Target, Darcynin 1 from Alphaproteobacteria: MKMTIFLLLNATPGWLRISRAERSRIAAAALEPFTRNGLSLRHFDAEAFHADCSDVAMIEAETPEAYYFAIEQLRDTALITEGYFTVTQIIPSYENGFRAYEAANAV

Starting design, a 93-residue minibinder: GFTEEDEEIIRRISEGAPAIGDHIRRKGREWANASPEERKALYAKDKRKFAEKAERLKIKLELAGDLSPELRELMELQVEIYERIVAMIERES

Computed backbone of the complex, before any changes:
Amino acid sequence: MKMTIFLLLNATPGWLRISRAERSRIAAAALEPFTRNGLSLRHFDAEAFHADCSDVAMIEAETPEAYYFAIEQLRDTALITEGYFTVTQIIPSYENGFRAYEAANAV
Amino acid sequence: GFTEEDEEIIRRISEGAPAIGDHIRRKGREWANASPEERKALYAKDKRKFAEKAERLKIKLELAGDLSPELRELMELQVEIYERIVAMIERES
């Protein structure tokens, strides 16, 4: 069963002041660790609706190890090392996990 | 505490982003219930957080070309209340 991990992030004001071309390049570099480790990632804008995050990333990982390696590699990208984003929460989950549990325990 | 004008801004925010309105009201209660020493620490942290949130939203409003009127208004109300909160903290600190 695949894990779904939600990262709640805050963009710093510095992120929004750099050029669109630089944001695109830095974001692409930040996504590369997830592709390298076989994960999918979807991005959501939350700034106007949530008190404590500007952005949400929804990540699907086949194994916890693949997620862990991707996150360590992400921390080495400019997105993080230049202080453009901080991760405020990490919410690991299983999509419809209770339904899968019930199916496994049906007798 | 929050003035009547502050509460009207918070009410309007809550119509489009209830979680933000709830958060602001929760912070208000937290400050009111804190001891003087606790409030000093909370104010230092919260002033910084609200100032940063206002700054991010102002940059997004500056850069946005085609926000809906409703989303633009929601973001502008948030900038206003966050700046009012920072000013209140400065007066009370």

The site on the target has two main parts. A loop from Glu47 to Cys53 offers two acids, Glu47 and Asp52, along with Ala48, Phe49, His50 and Ala51. Beside it, Asn10, Ala11 and Thr12 lead into a helical region bearing Pro13, Leu16, Arg17, Arg20 and Arg23.

The starting binder meets the target loop with helices 2, 3 and 4, and helix 3 also reaches the helical region. Each design modifies the current lead, the best design so far. All structures and binding outcomes here are computer predictions, not measurements.

Problem: Say what E80A does to the predicted interaction with the target.

Solution: Nothing notable; the modelled interaction holds. Binder position 80, on helix 4, makes no lasting contact with the target as either glutamate or alanine, which probably explains why its charge is dispensable. The starting design remains the current lead.

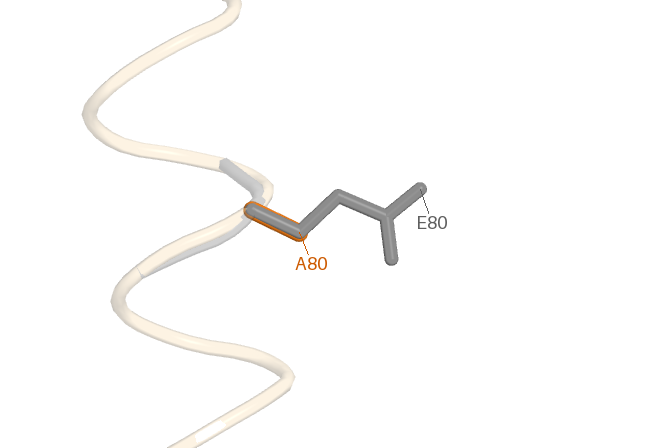
E80A, with no target residue near enough to draw; close-ups show the old side chain in gray, the new one in orange and target residues in blue. Only one of the repeated predictions is pictured each time, with dashes for its possible hydrogen bonds; the text counts only contacts that most of the models share.

Problem: Does the L63E design retain less predicted affinity than the current lead?

Solution: No, it is predicted to hold more. On binder helix 3, Leu63 only grazes target Arg23, whereas Glu63 forms a salt bridge with it and rests against target Arg20. An acid appears to suit this positively charged patch better than a hydrocarbon does. L63E is carried forward.

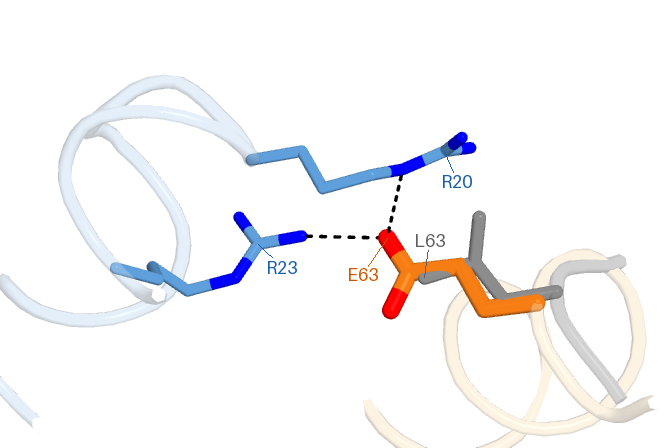
L63E beside target Arg20 and Arg23.

Problem: Does the L74P design show enhanced predicted affinity over the current lead?

Solution: No, computed affinity is greatly diminished. Binder Leu74 lies against target Phe49, and with proline there the binder cannot be placed reliably. Proline shortens the nonpolar side chain and lacks the backbone hydrogen that a helix needs, so it may disturb both the contact and helix 4. Leu74 stays.

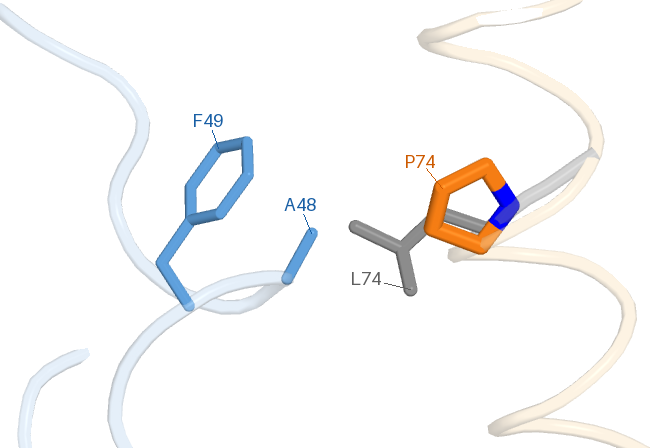
L74P beside target Ala48 and Phe49.

Problem: Is the target expected to be bound less tightly after A19M?

Solution: No, about equally tightly in the model. On binder helix 2, Ala19 just brushes target Phe49, while the longer methionine settles against target His50. The added contact brings no evident benefit, and the change is not kept.

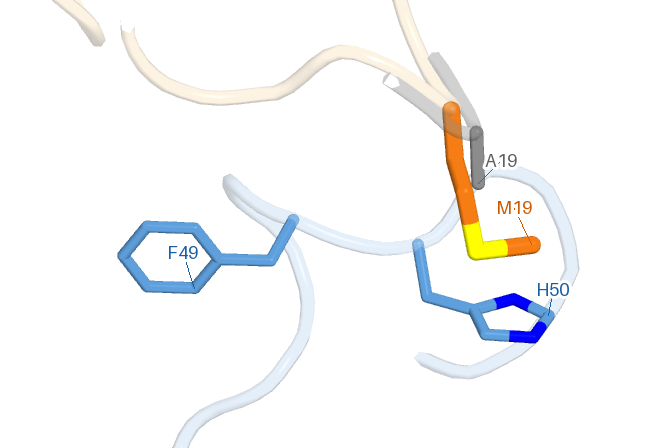
A19M beside target Phe49 and His50.

Problem: In what direction, if any, would L74K move predicted binding?

Solution: Steeply downward, by the prediction. No dependable bound arrangement emerges once lysine replaces the binder leucine that touches target Phe49. Lysine is comfortable in helices, so the likely difficulty is a charge placed in a nonpolar contact. The current lead stands.

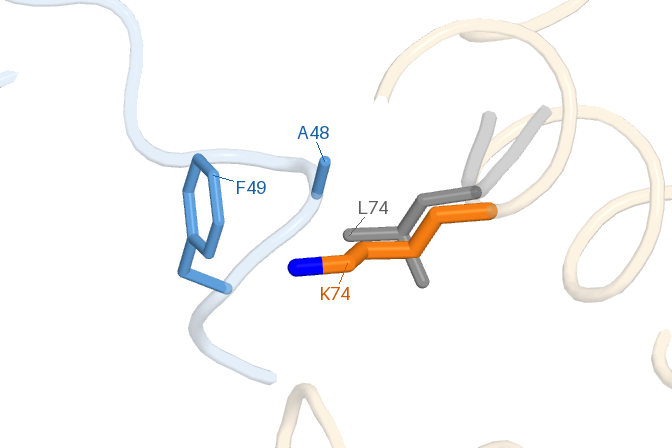
L74K beside target Ala48 and Phe49.

Problem: With K53E, is modelled binding tightened or loosened?

Solution: Greatly loosened, by the look of the model. Lys53, on binder helix 3, hydrogen-bonds to the backbone of target Glu47 and His50 and leans on Glu47. The glutamate design has no trustworthy placement. An acid cannot donate those hydrogen bonds and would plausibly repel target Glu47. Lys53 stays.

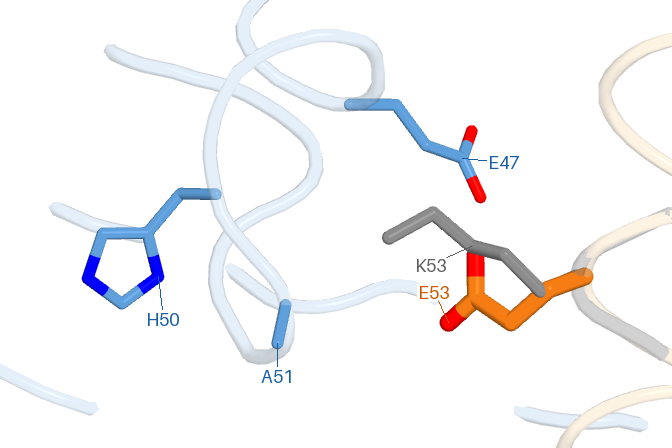
K53E beside target Glu47, His50 and Ala51.

Problem: Say what E63R does to the predicted interaction.

Solution: It loosens the modelled interaction. The salt bridge from binder Glu63 to target Arg23 gives way to a positive charge near both Arg20 and Arg23, which suggests repulsion. Elsewhere, binder Glu52 gains a salt bridge to target Arg17, and binder Leu57 loses contact with target Glu47. Glu63 is retained.

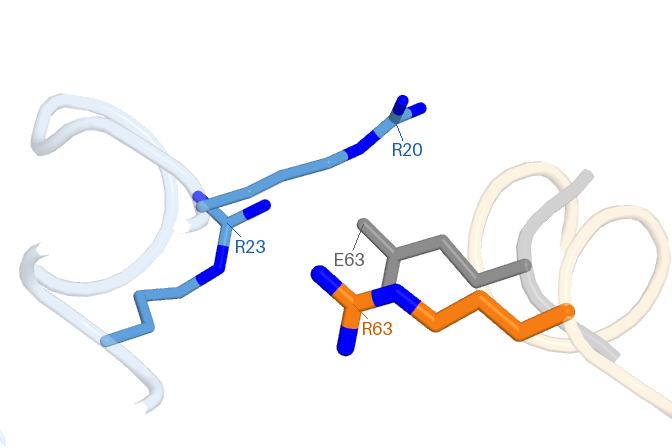
E63R beside target Arg20 and Arg23.

Problem: Does the H23F design retain less predicted affinity than the current lead?

Solution: No, it is expected to retain about the same. Either ring at this position on binder helix 2 sits against target Ala51, so histidine's polar atoms seem to contribute little. The change is not adopted.

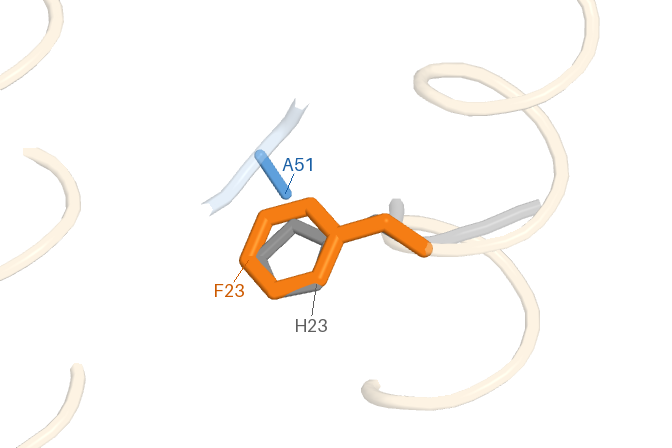
H23F beside target Ala51.

Problem: Does the R56Y design show enhanced predicted affinity over the current lead?

Solution: Yes, computed affinity is enhanced. Arg56, on binder helix 3, touches target Leu16 and forms a salt bridge with target Glu47. Tyrosine keeps both neighbours, trades the bridge for a hydrogen bond, and adds contact with target Ala11 and Pro13. Its ring and hydroxyl may suit this mix of nonpolar surface and acid.

Nearby, binder Glu55 shifts from target Leu16 to Pro13 and gains a salt bridge with Arg17, which may also help. R56Y is carried forward.

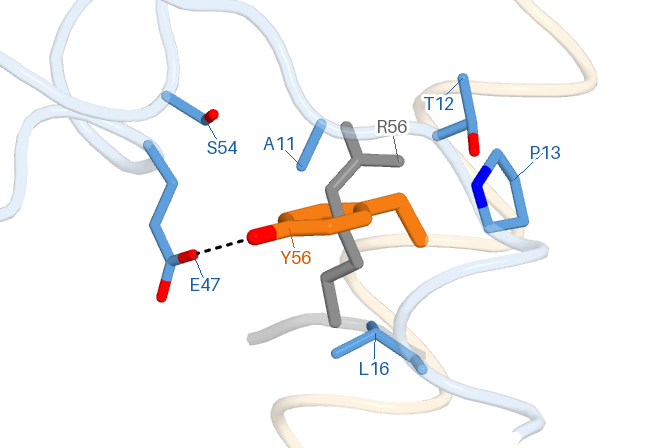
R56Y among target Ala11, Pro13, Leu16 and Glu47.

Problem: Is the target expected to be bound less tightly after Y56K?

Solution: No, more tightly in the model. Like tyrosine, binder Lys56 contacts target Pro13, Leu16 and Glu47. It also reaches Thr12, hydrogen-bonds to Asn10 and the Ala11 backbone, and forms a salt bridge with Glu47. A flexible chain with a charged tip apparently satisfies several partners at once. Binder Lys53 gains a bridge to target Glu47 as binder Lys60 loses its own. This design becomes the current lead.

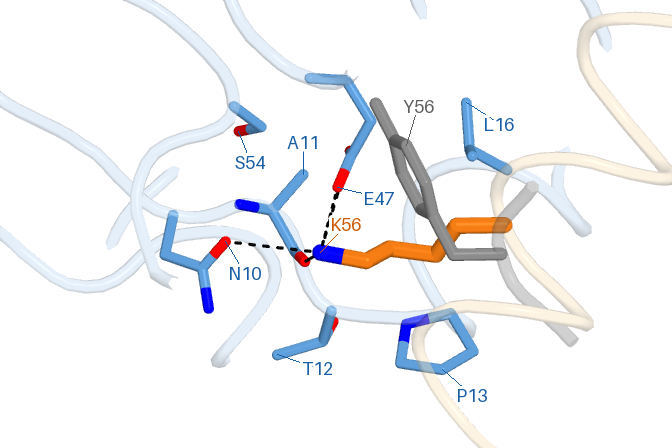
Y56K among target Asn10, Ala11, Pro13, Leu16 and Glu47.

Problem: In what direction, if any, would E52H/E55Y/E63Q move predicted binding?

Solution: Far downward in the model, which finds no reliable complex. In the current lead, binder Glu52 and Glu55 touch target Pro13, Glu55 pairs with target Arg17, and binder Glu63 pairs with target Arg20 and Arg23. Removing these acids probably spoils the charge match along helix 3, although no single change can be blamed. None is kept.

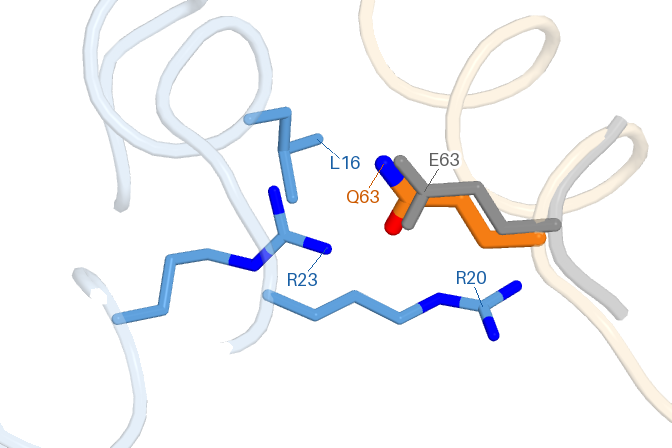
E63Q, from E52H/E55Y/E63Q, beside target Leu16, Arg20 and Arg23.

Problem: With K60R, is modelled binding tightened or loosened?

Solution: Loosened, according to the prediction. Both residues on binder helix 3 contact target Leu16 and Glu47, and arginine adds a salt bridge to Glu47. However, binder Lys53 loses its hydrogen bond to the Glu47 backbone and replaces binder Lys49 as a partner of target Asp52, while binder Ile20 leaves target Ala51. These shifts may outweigh the new bridge. Lys60 stays.

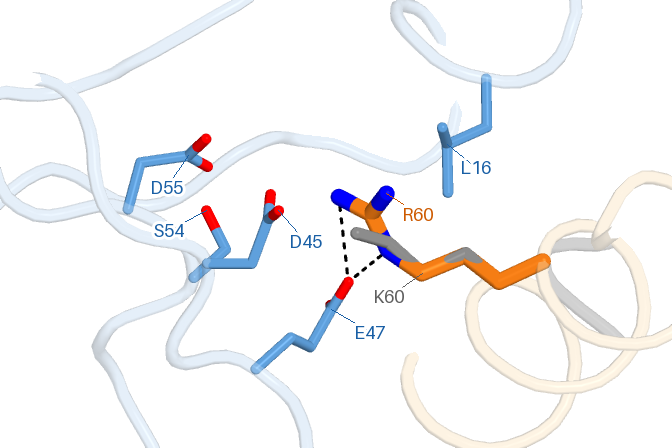
K60R near target Leu16, Asp45, Glu47, Ser54 and Asp55.

Problem: Say what K56Y/Q78D/I81L does to the predicted interaction.

Solution: It tightens the modelled interaction. Binder Tyr56 spreads over target Ala11, Thr12, Pro13 and Leu16, with a hydrogen bond to Glu47 replacing lysine's polar links. On helix 4, binder Asp78 gives up glutamine's hydrogen bond to the target Ala48 backbone and scarcely reaches the target, and position 81 has no persistent contact before or after.

Elsewhere, the salt bridge to target Glu47 passes from binder Lys53 back to Lys60, and binder Ala19 and Leu74 gain contact with target His50 and Ala48, respectively. Tyrosine alone fares worse than lysine, so the combination seems to matter, but the contacts do not show why. All three changes are carried forward.

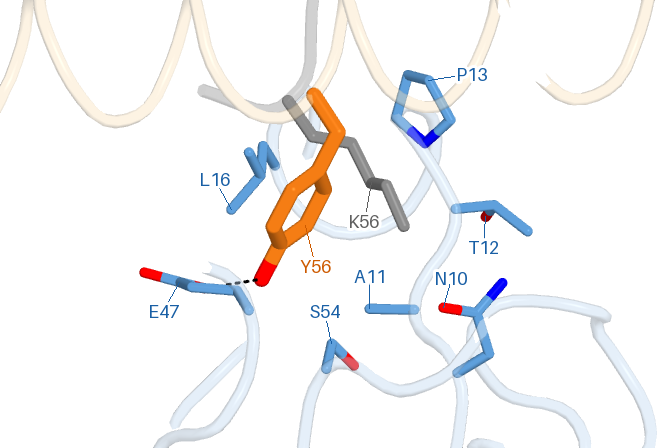
K56Y, from K56Y/Q78D/I81L, among target Ala11, Thr12, Pro13, Leu16 and Glu47.

Problem: Does the K53T/E55W/I59L design retain less predicted affinity than the current lead?

Solution: Yes, it is predicted to retain far less, and its position on the target is uncertain. Threonine is probably too short for binder Lys53's hydrogen bonds to the target loop, and tryptophan cannot reproduce binder Glu55's salt bridge with target Arg17. Leucine may also fit target Leu16 differently from binder Ile59. The effects cannot be separated, and the changes are dropped.

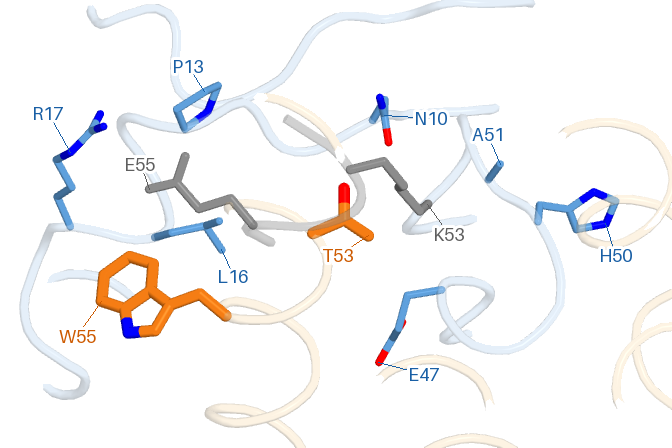
K53T and E55W, from K53T/E55W/I59L, near target Pro13, Arg17, Glu47 and His50.

Problem: Does the A19S/Y56R/L74R design show enhanced predicted affinity over the current lead?

Solution: No, computed affinity is sharply diminished. Binder Ser19 adds a hydrogen bond to the target Ala51 backbone. Binder Arg56 forms a salt bridge with target Glu47 but lacks tyrosine's contacts with Thr12 and Pro13, and binder Arg74 brings a charge against target Phe49. The single changes at 56 and 74 make both arginines plausible causes, though neither is isolated here. The current lead stands.

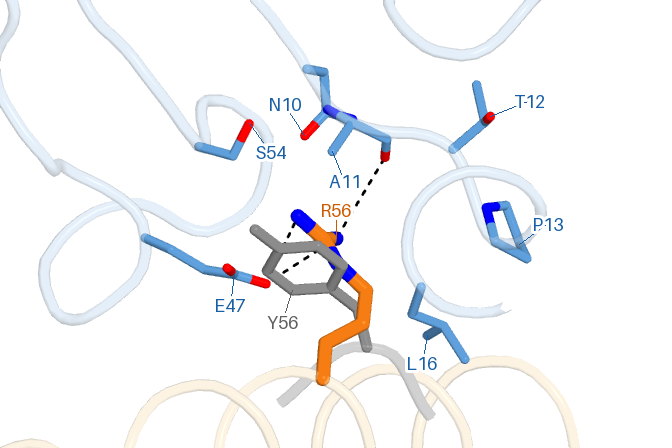
Y56R, from A19S/Y56R/L74R, among target Ala11, Pro13, Leu16 and Glu47.

Problem: Is the target expected to be bound less tightly after A17V/K60H/D78Y?

Solution: Yes, much less tightly in the model, with no convincing complex. In the current lead, Ala17 in a binder loop touches target Phe49, binder Lys60 pairs with target Glu47, and binder Asp78 skims Glu47 and Ala48. Larger residues at 17 and 78 could crowd the target loop, and a mostly neutral histidine would likely forfeit the salt bridge. The cause is unresolved, and nothing is kept.

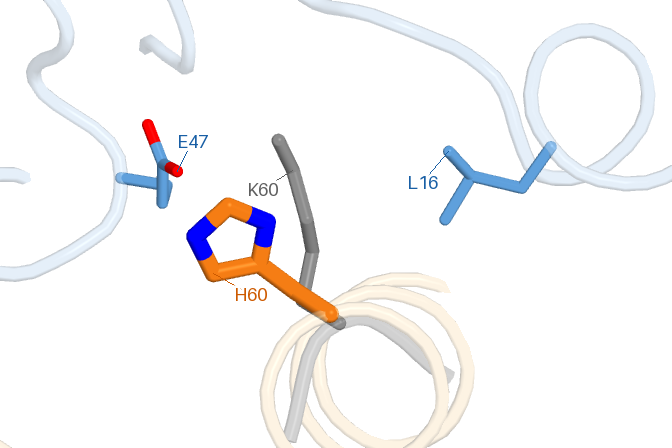
K60H, from A17V/K60H/D78Y, beside target Leu16 and Glu47.

Problem: In what direction, if any, would K60R move predicted binding now that the current lead carries Tyr56, Asp78 and Leu81?

Solution: No direction; predicted binding stays about where it is. Lysine and arginine at binder position 60 both touch target Leu16 and form a salt bridge with Glu47. The neighbouring contacts hold this time, which may explain the difference from the earlier K60R design. Lys60 remains.

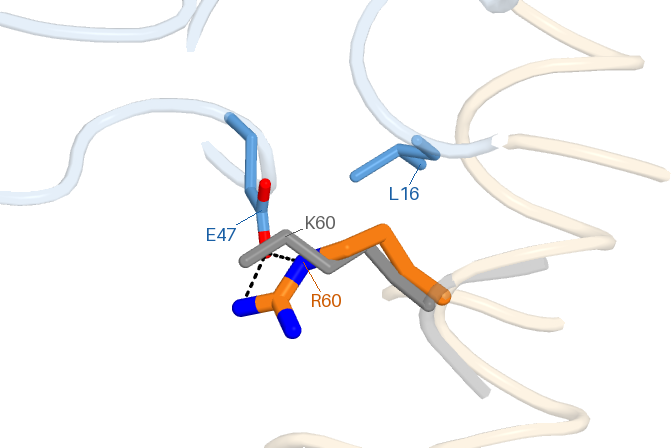
K60R beside target Leu16 and Glu47.

Problem: With E52Y, is modelled binding tightened or loosened?

Solution: Loosened, by the look of the prediction. Binder Glu52 touches only target Pro13, while tyrosine also covers Ala11, Thr12 and Leu16 and hydrogen-bonds to the backbone of the first two. Yet binder Lys53 swaps its bonds to the target Glu47 and His50 backbone for ones to Asn10 and Ala51, and binder Glu55 leaves target Pro13. Displaced neighbours or the missing negative charge may cost more than the ring gains. Glu52 stays.

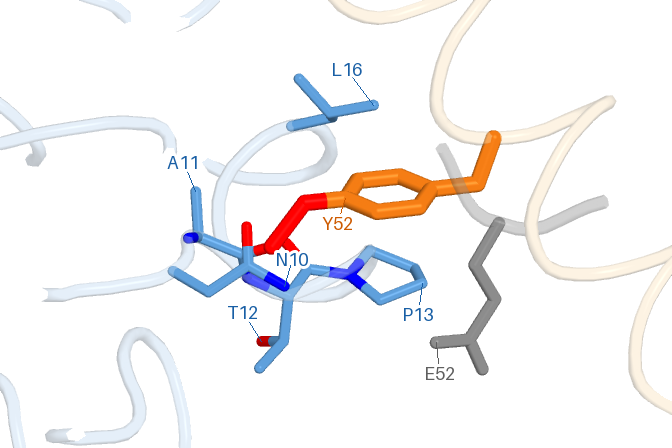
E52Y among target Asn10, Ala11, Thr12, Pro13 and Leu16.

Problem: Say what H23K does to the predicted interaction.

Solution: Nothing notable; the modelled interaction holds. Binder Lys23 keeps histidine's contact with target Ala51 and adds a salt bridge to target Asp52. Such a pair may gain little if water already serves both charges well. The change is not adopted.

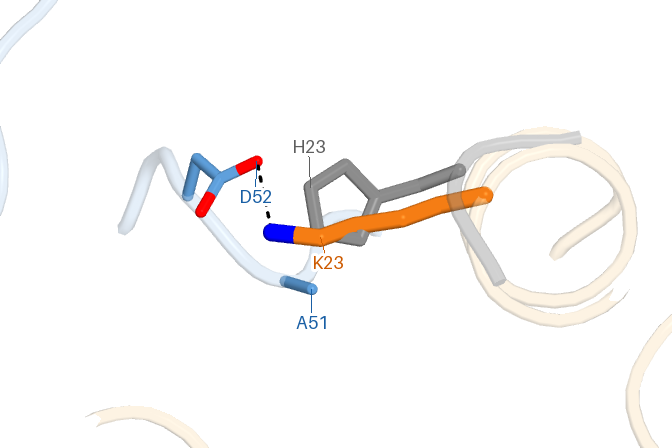
H23K beside target Ala51 and Asp52.

The best design overall is the one produced by K56Y/Q78D/I81L. It differs from the start by R56Y/L63E/Q78D/I81L and is predicted to bind far better, with a confidently modelled interface.

Final design: GFTEEDEEIIRRISEGAPAIGDHIRRKGREWANASPEERKALYAKDKRKFAEKAEYLKIKLEEAGDLSPELRELMELDVELYERIVAMIERES

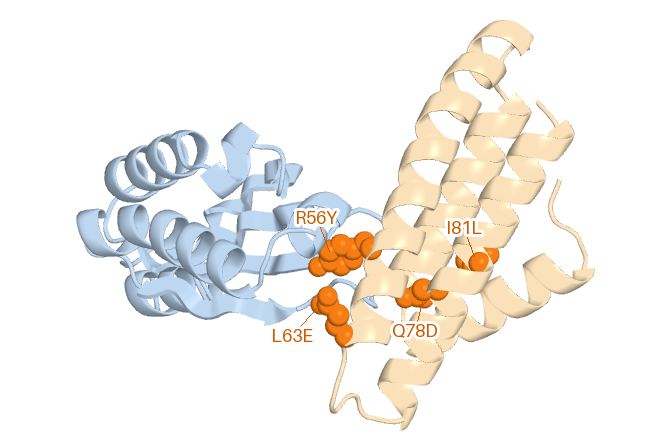
The final complex, with the target in pale blue, the binder in pale orange and side chains that differ from the start as orange spheres.

For this target, the predictions favor a binder whose helix 3 matches the charges across from it. An acid at binder position 63, facing target Arg23, outperforms both leucine and arginine. Binder Glu55 pairs with target Arg17, though its contribution is never isolated, and glutamate is preferred to tyrosine at 52. Toward the target's Glu47 loop, the favored binder residues are Lys53, which donates hydrogen bonds to the backbone, and a positive side chain at 60, where lysine is the safer choice.

Binder position 56 does best with a side chain that covers target Pro13 and Leu16 while offering a polar tip to Glu47, as tyrosine and lysine both do. Around target Phe49, the predictions favor a nonpolar surface, supplied by binder Leu74 together with Ala17 and Ile20. Binder positions 19, 23 and 80 tolerate the single changes tried.

The predictions argue against proline or a positive charge at binder position 74, an acid at 53, a positive charge at 63, and stripping several acids from helix 3 at once. They also suggest caution with any added contact that pulls Lys53 away from its backbone partners on the target.